How does a small helical protein hold a surface where acids, bases and greasy patches lie side by side? Burying a charge costs it water, so each buried charge needs a partner, while nonpolar side chains must fit the patches between. That is the problem posed by our target, a transcriptional regulator of the RpiR family, or possibly one domain of it.

Target sequence: MRLESLVNQNYDNLNENDKIIIKQILICQREYRNFSCEKIANECNVSRATLLRLCRKIGLDSFSDLKYLLKNNQLEFVNNDNNFHDVCENYRLLMNELQKISFQDICKIIYDAETIYIYGTGNEQKSLAQEIKRIFLSVGKCVIDLFDIGEIEFMRESFQKNDLFIIISLSGETKAGIEIAKFINNHIHTISLTRLDNNTIATLCEYNLYVETQKLDTLQAISYEVVGAFYALLDLLHMNYIEYRRRKE

Starting minibinder: MSEAEEDELRAQFLIRRGRRVAEIAIDVAENPPKRLRQAEQLAAILADSLDLYLRLLDGMDQPDFDLVGVIRILVEVLRAMQRRIRRLRRERR

Folding the sequences together gives this model.
Amino acid sequence: MRLESLVNQNYDNLNENDKIIIKQILICQREYRNFSCEKIANECNVSRATLLRLCRKIGLDSFSDLKYLLKNNQLEFVNNDNNFHDVCENYRLLMNELQKISFQDICKIIYDAETIYIYGTGNEQKSLAQEIKRIFLSVGKCVIDLFDIGEIEFMRESFQKNDLFIIISLSGETKAGIEIAKFINNHIHTISLTRLDNNTIATLCEYNLYVETQKLDTLQAISYEVVGAFYALLDLLHMNYIEYRRRKE
Amino acid sequence: MSEAEEDELRAQFLIRRGRRVAEIAIDVAENPPKRLRQAEQLAAILADSLDLYLRLLDGMDQPDFDLVGVIRILVEVLRAMQRRIRRLRRERR
């Protein structure tokens, strides 16, 4: 997969500044192929963190992926026998990581909330939102799934300080998710659900849940992400909430 | 697949993951968390990763240069994060 294709597939995630940076990298691919992350960032007049976030916006997992792409003019996505192994190892690490999460504070916020609002930034995130809705409706919580900023604007006057808003974004860098996180800040309790990153949406939210995922590339589609990790997290959150509620009641 | 081949594949996966974790750490160093809870959470995640990579390095017959680099970055960032966490705790008082 070439850099131009990644940019085109993720165009809606790019702001105007992102497009300027990408254009410069595209023009200077041969020169930049030998540069460090810091040197490329300096050439584009941005921080390393800004460059790393841009990589995530276009579906790269790391700067190393960008550098490999610049050196080889493409990523090898489809013919990697390690994809199956990597997914299995990701799940092994996931279970160890999830066991260490303390859900106590999040369960308290869910328990105290009269209404839980949810926003997912894309199709996979909308599926996760439906699972959260199913789980918490089953234990008597009021859950409202919101589709865009317009609906959120209408609902904002109904927010109570102890209510909860969950934002689901795999990259944590989607434009709509960032706008919503800024709009609802200080009006309601917030939880971000993202991949593990020092991402913008997580920074804007009061509480953060992180799950590392494994991306699969195909000849036709790039950024298909194995999101089973998020469903495993939701299972554990559900179990912890049932126990939390039992102890309170 | 032999046990040795499986161990090698796992080590390769962990090293690739480690490069990504190191980039997260660099981002944290350049954009430090402003809130105590977020700083403590990211520090805990990075510390768990460091422990994993130290154990991986200890189990290797020959040190992997990239893995040593990942470990050095994590150590430096975690030291900086511990100082920041102590500052944030004082400010909350």

Every structure and verdict here is a model's prediction, and none comes from the bench. Each variant is compared with its parent, the best design so far, and replacements always refer to the binder.

Problem. Is the variant with Gln12Lys, Arg17His and Asp27Thr predicted to be a stronger binder than the starting design, or a weaker one?

Solution. A far weaker one. All lie in the binder's first helix. Arg17 hydrogen-bonded to target Asn90, Asp27 paired with target Arg53, and Gln12 grazed the surface. The binder now docks differently, with Thr27 at target Lys133 and Ile144. Losing charged anchors is a plausible cause, but we cannot apportion blame.

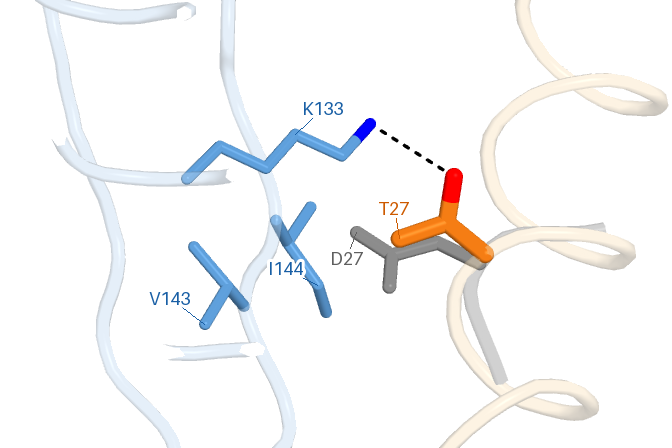
Asp27Thr near target Lys133, Val143 and Ile144, with the old binder overlaid on the new pose; the old side chain is gray, the new orange and the target's residues blue. Dashes in these pictures mark polar contacts in a single prediction; the text goes by what most predictions agree on, which may be fewer bonds.

Problem. Does Arg17Lys alone make the modelled binding tighter or looser?

Solution. Looser. Arginine reached target Asn90, Leu93 and Glu212, whereas lysine settles on nothing, and the binder moves. The charge is unchanged, so in this parent arginine's reach and broad tip probably matter.

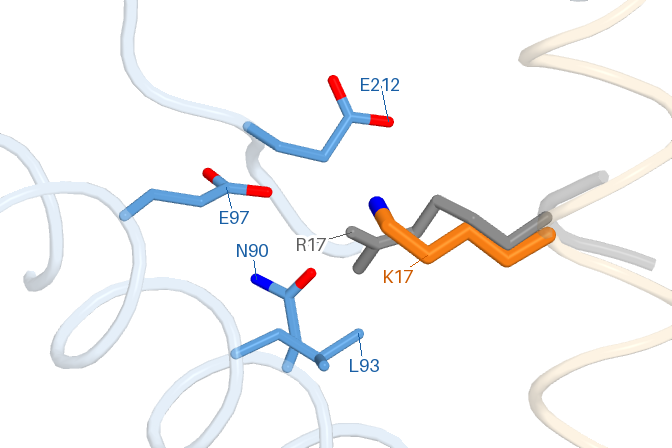
Arg17Lys with target Asn90, Leu93, Glu97 and Glu212.

Problem. Do Phe13His, Leu14Ile and Ile24Val improve or worsen predicted binding?

Solution. They worsen it greatly. Phe13 lay across target Asp86, Glu89, Asn90 and Leu93, Leu14 met the same leucine, and Ile24 rested against target Leu196 and Asp197. None of the replacements keeps a lasting contact. A more polar ring and shorter reach seem to weaken the helix's nonpolar grip.

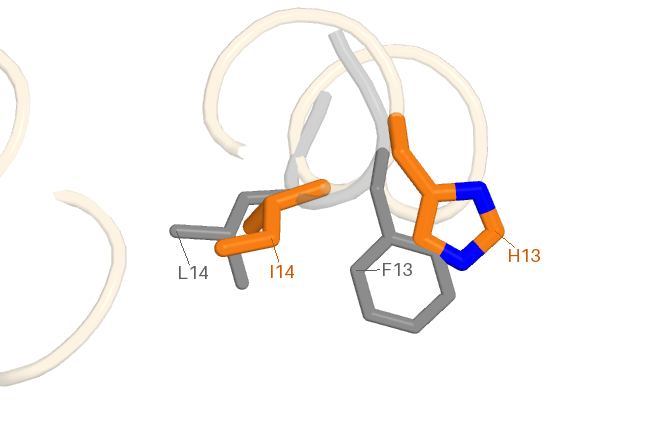
Phe13His and Leu14Ile, with the old binder overlaid on the new pose and no target residue near enough to draw.

Problem. How does predicted affinity change with Arg37Glu?

Solution. It falls. In the binder's second helix, Arg37 lay against target Tyr207 and hydrogen-bonded to it. Glutamate does neither, perhaps because it is shorter and brings negative charge near target Glu206.

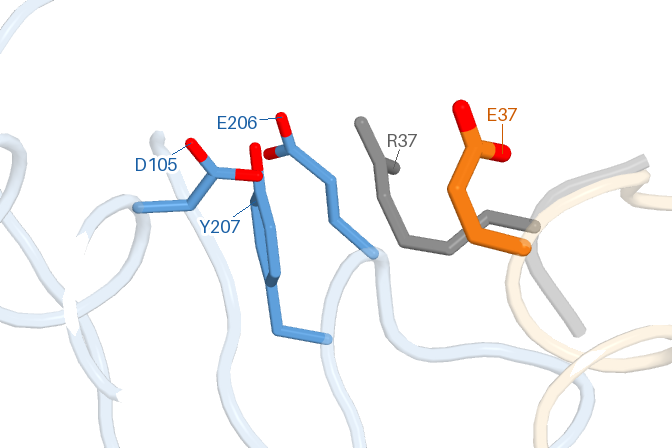
Arg37Glu with target Asp105, Glu206 and Tyr207.

Problem. Is binding expected to be worse after Glu6Arg, Gln12Glu and Ile26Ala?

Solution. Yes, it is worse. Glu6 sat near the like charge of target Glu89, but arginine gains no salt bridge there, and Glu12 finds no partner. Ala26 gives up isoleucine's contact with target Arg48, and the binder slips. Removing a repulsion does not carry this combination.

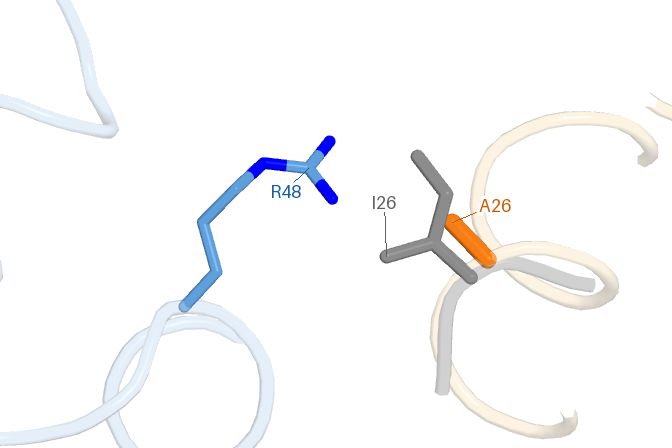
Ile26Ala with target Arg48.

Problem. Which better describes the Val21Arg variant in the model, stronger or weaker?

Solution. Stronger, and it becomes the parent. Valine, midway along the first helix, had no regular partner. Arginine forms salt bridges with target Glu97 and Glu212 and lays its stem against Leu196. That match of charged tip and greasy stem apparently outweighs the loss of binder Arg17's hydrogen bond to target Asn90.

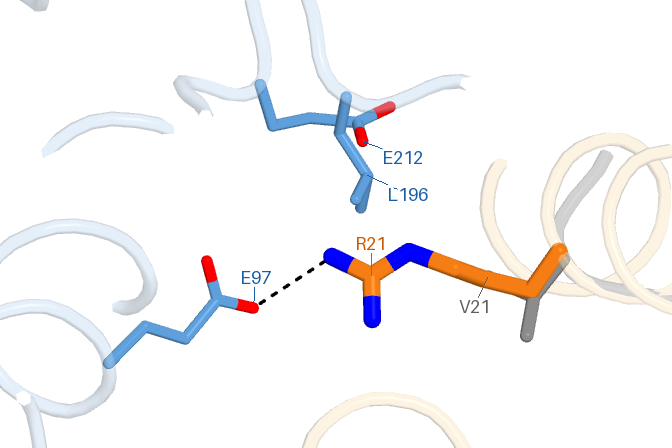
Val21Arg with target Glu97, Leu196 and Glu212.

Problem. With Arg21 in place, is Arg17Lys predicted to bind more tightly or more loosely?

Solution. Neither; it binds about as well, so the parent stays. Lysine gives up arginine's salt bridge to target Glu97 but pairs with Glu212 and hydrogen-bonds to Asn90, Gln214 and the backbone of Thr213. The same replacement hurt earlier, so Arg21 may steady the helix enough for lysine to find partners.

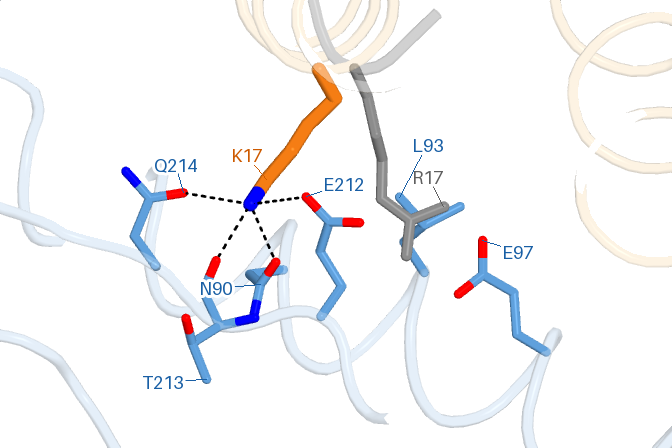
Arg17Lys with target Asn90, Leu93, Glu97, Glu212, Thr213 and Gln214.

Problem. Can you tell whether Phe13Met, Glu23Gln and Asn31Gln help or harm computed binding?

Solution. They harm it badly, and the binder is displaced. Met13 keeps most of the ring's neighbours, and Gln31, in the loop after the first helix, keeps its backbone bond to target Asn198. Gln23, however, loses glutamate's hold on target Leu52, Ser62 and the backbone of Phe63. That makes it a suspect, though it is not tested alone.

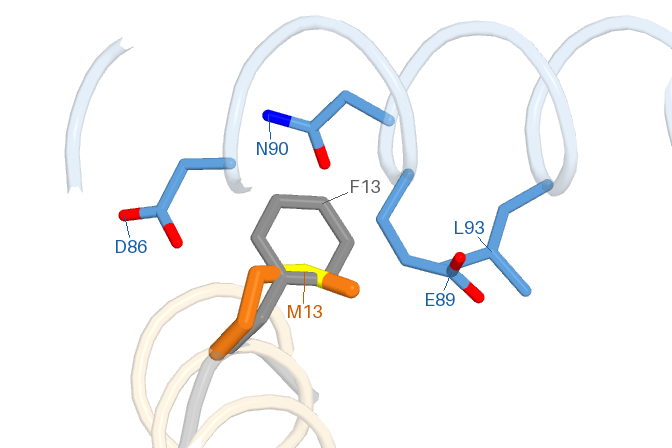
Phe13Met with target Asp86, Glu89, Asn90 and Leu93, the old binder overlaid on the new pose.

Problem. What happens to predicted affinity with Phe13Ser, Gln38Met and Leu52Ala?

Solution. It falls. Ser13 hydrogen-bonds to target Asp86 but no longer covers Leu93. In the second helix, Met38 trades a hydrogen bond to target Tyr210 for contact with Ala202 and Thr203, and Ala52 loses a glancing touch on target Leu93. Uncovering that leucine may contribute.

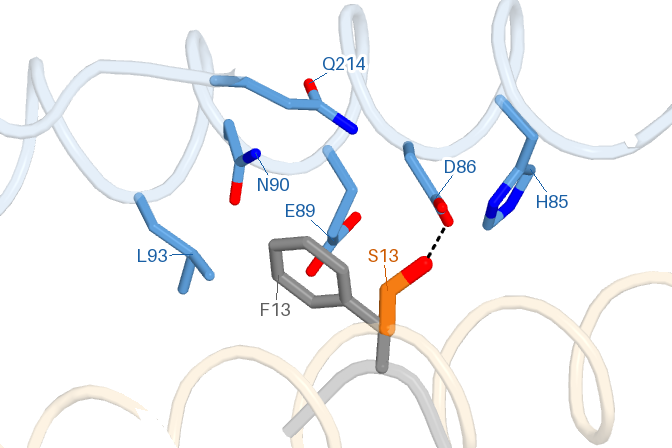
Phe13Ser with target His85, Asp86, Glu89, Asn90, Leu93 and Gln214.

Problem. Do Arg16Gln, Arg21Lys and Arg37Met give a worse predicted binder than the parent?

Solution. Yes. Gln16 loses the salt bridge to target Asp86, Lys21 keeps target Glu212 but misses Glu97, and Met37 touches target Tyr207 without hydrogen-bonding to it. Each sheds a polar interaction, and the losses probably add up.

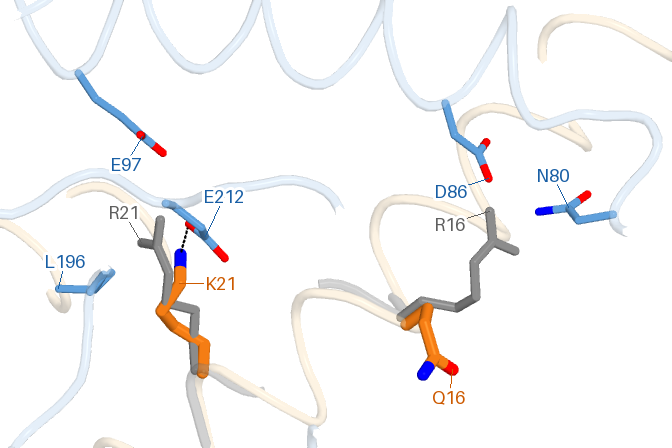
Arg21Lys and Arg16Gln with target Asn80, Asp86, Glu97, Leu196 and Glu212.

Problem. Should we expect a stronger or a weaker binder from Asn31Arg, Arg35Gly and Leu42Trp?

Solution. A stronger one, and all are carried forward. Leu42, in the second helix, touched target Tyr210; tryptophan also spreads over Leu196, Asp197 and Asn198. Arg31 adds a bond to the backbone of target Asn198 and leans on Arg53 despite their like charges. Gly35 surrenders the loop's hydrogen bonds around target Cys205, but binder Gln38 takes up similar ones. The larger ring is an appealing explanation, although the credit belongs to the set.

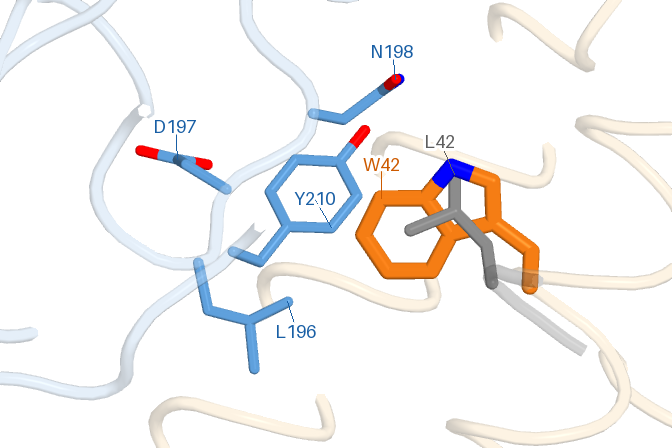
Leu42Trp with target Leu196, Asp197, Asn198 and Tyr210.

Problem. With Asp27Asn, Arg31Phe and Asp48Leu, is the modelled grip tighter or looser?

Solution. Far looser, and the binder can no longer be placed reliably. In the parent, Asp27 pairs with target Arg53, Asp48 pairs with target Lys100, and Arg31 bonds to target Asn198. Neutral side chains cannot form those salt bridges, but without a trustworthy structure we cannot say what fails.

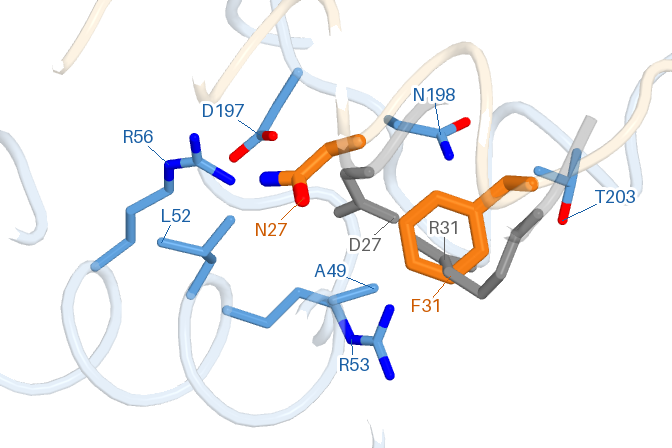
Asp27Asn and Arg31Phe, overlaid on the parent's pose, with target Ala49, Leu52, Arg53, Arg56, Asp197, Asn198 and Thr203.

Problem. Do Phe13Tyr, Arg21Asp and Ile24Met improve predicted binding or worsen it?

Solution. They worsen it. Tyr13 loses touch with target Asn90, while Met24 keeps isoleucine's neighbours. Asp21 forfeits the salt bridges to target Glu97 and Glu212 and sets a negative charge beside the latter, the likeliest source of trouble.

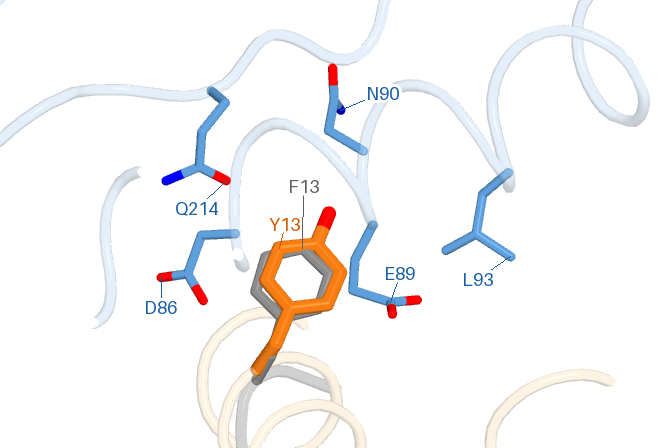
Phe13Tyr with target Asp86, Glu89, Asn90, Leu93 and Gln214.

Problem. How does predicted affinity respond to Gln62Glu?

Solution. It holds about steady, and the parent stays. This binder loop position has no persistent target contact before or after, so the added charge presumably faces water.

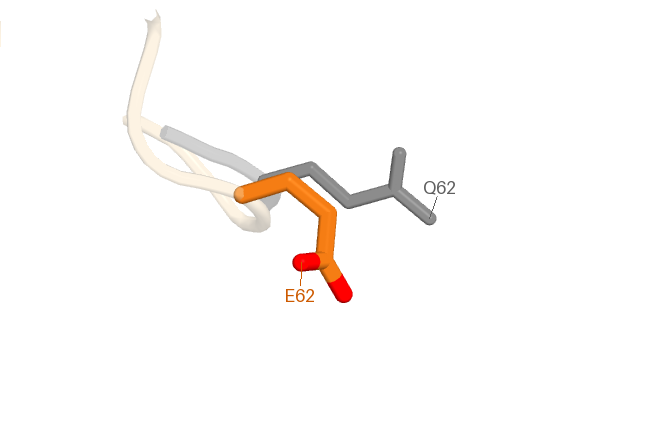
Gln62Glu, with no target residue near enough to draw.

Problem. Is the binder predicted to be worse after Arg17Lys, Gly35Leu and Leu52Arg?

Solution. No, it binds better, and this is our new parent. Lys17 again leaves target Glu97 for Asn90, Glu212, Thr213 and Gln214. Binder Arg52 keeps leucine's contact with target Leu93 and picks up the salt bridge to Glu97. Leu35 only brushes target Cys205 and Glu206. Sharing out the acids this way may explain the gain, but no variant isolates it.

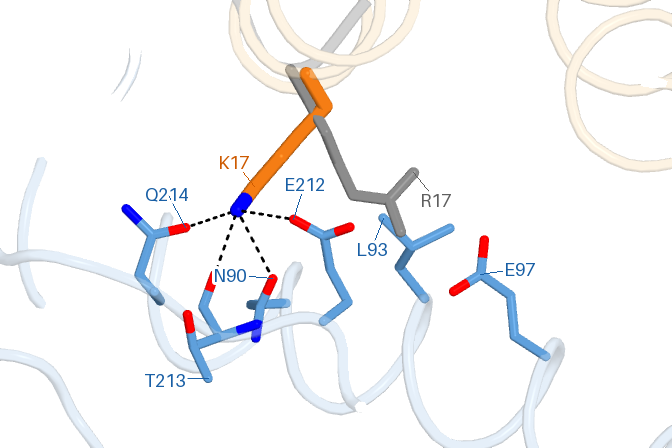
Arg17Lys with target Asn90, Leu93, Glu97, Glu212, Thr213 and Gln214.

Problem. Which better describes the predicted Arg31Leu variant, a stronger binder or a weaker one?

Solution. A far weaker one, with no dependable placement on the target. Leucine removes the like charge beside target Arg53, but its side chain cannot hydrogen-bond to the backbone of target Asn198. Asparagine served in earlier parents, and the phenylalanine variant also lost its placement, so this loop position probably needs polarity more than charge.

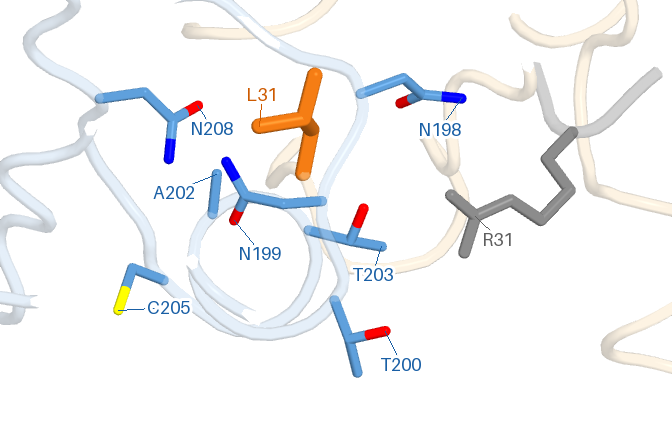
Arg31Leu, overlaid on the parent's pose, with target Asn198, Asn199, Thr200, Ala202, Thr203, Cys205 and Asn208.

Problem. Do Phe13Ser, Glu23Met and Val28Gln tighten or loosen the computed binding?

Solution. They loosen it greatly. Ser13 bonds to target Asp86 but leaves Asn90 and Leu93. Met23 abandons target Leu52, Ser62 and Phe63 for Asp65, while Gln28 stays against target Asn198 as valine did. The binder shifts, plausibly because its first helix has lost separate footholds at once.

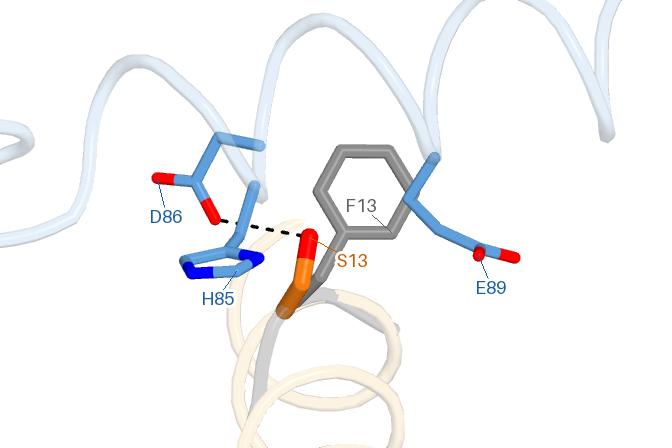
Phe13Ser with target His85, Asp86 and Glu89, the old binder overlaid on the new pose.

The best design overall therefore carries Arg17Lys, Val21Arg, Asn31Arg, Arg35Leu, Leu42Trp and Leu52Arg. It is predicted to bind far better than the start, with a confidently modelled interface.

Final sequence: MSEAEEDELRAQFLIRKGRRRAEIAIDVAERPPKLLRQAEQWAAILADSLDRYLRLLDGMDQPDFDLVGVIRILVEVLRAMQRRIRRLRRERR

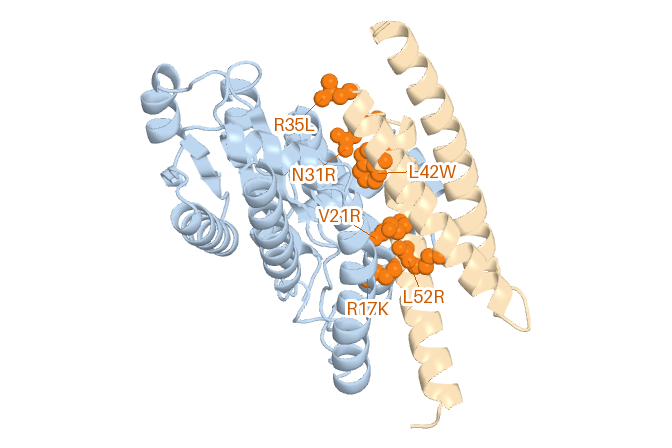
The whole final complex, with the target pale blue, the binder pale orange and side chains that differ from the start as orange spheres.

So what does this target want? The predictions favor long, positive side chains facing its Glu97 and Glu212. Arginine at binder position 21 has the clearest support, joined by Arg52 and by Lys17, which is tolerated once Arg21 is present. They favor a polar side chain at binder position 31, with arginine in the best design, and arginine at 37 against target Tyr207.

On the weaker evidence of combined replacements, they favor binder Phe13 over target Leu93 and its neighbours, Trp42 across target Leu196 to Asn198, and Arg16 opposite target Asp86. They also favor keeping the binder's acids: Glu23 at the backbone of target Phe63, Asp27 at target Arg53 and Asp48 at target Lys100.

On the binder, the predictions argue against acids at 21 or 37, greasy side chains at 31, and giving up the ring at 13 or the charge at 23 or 27. They also caution against judging a residue by nearby like charges alone, or apart from its parent.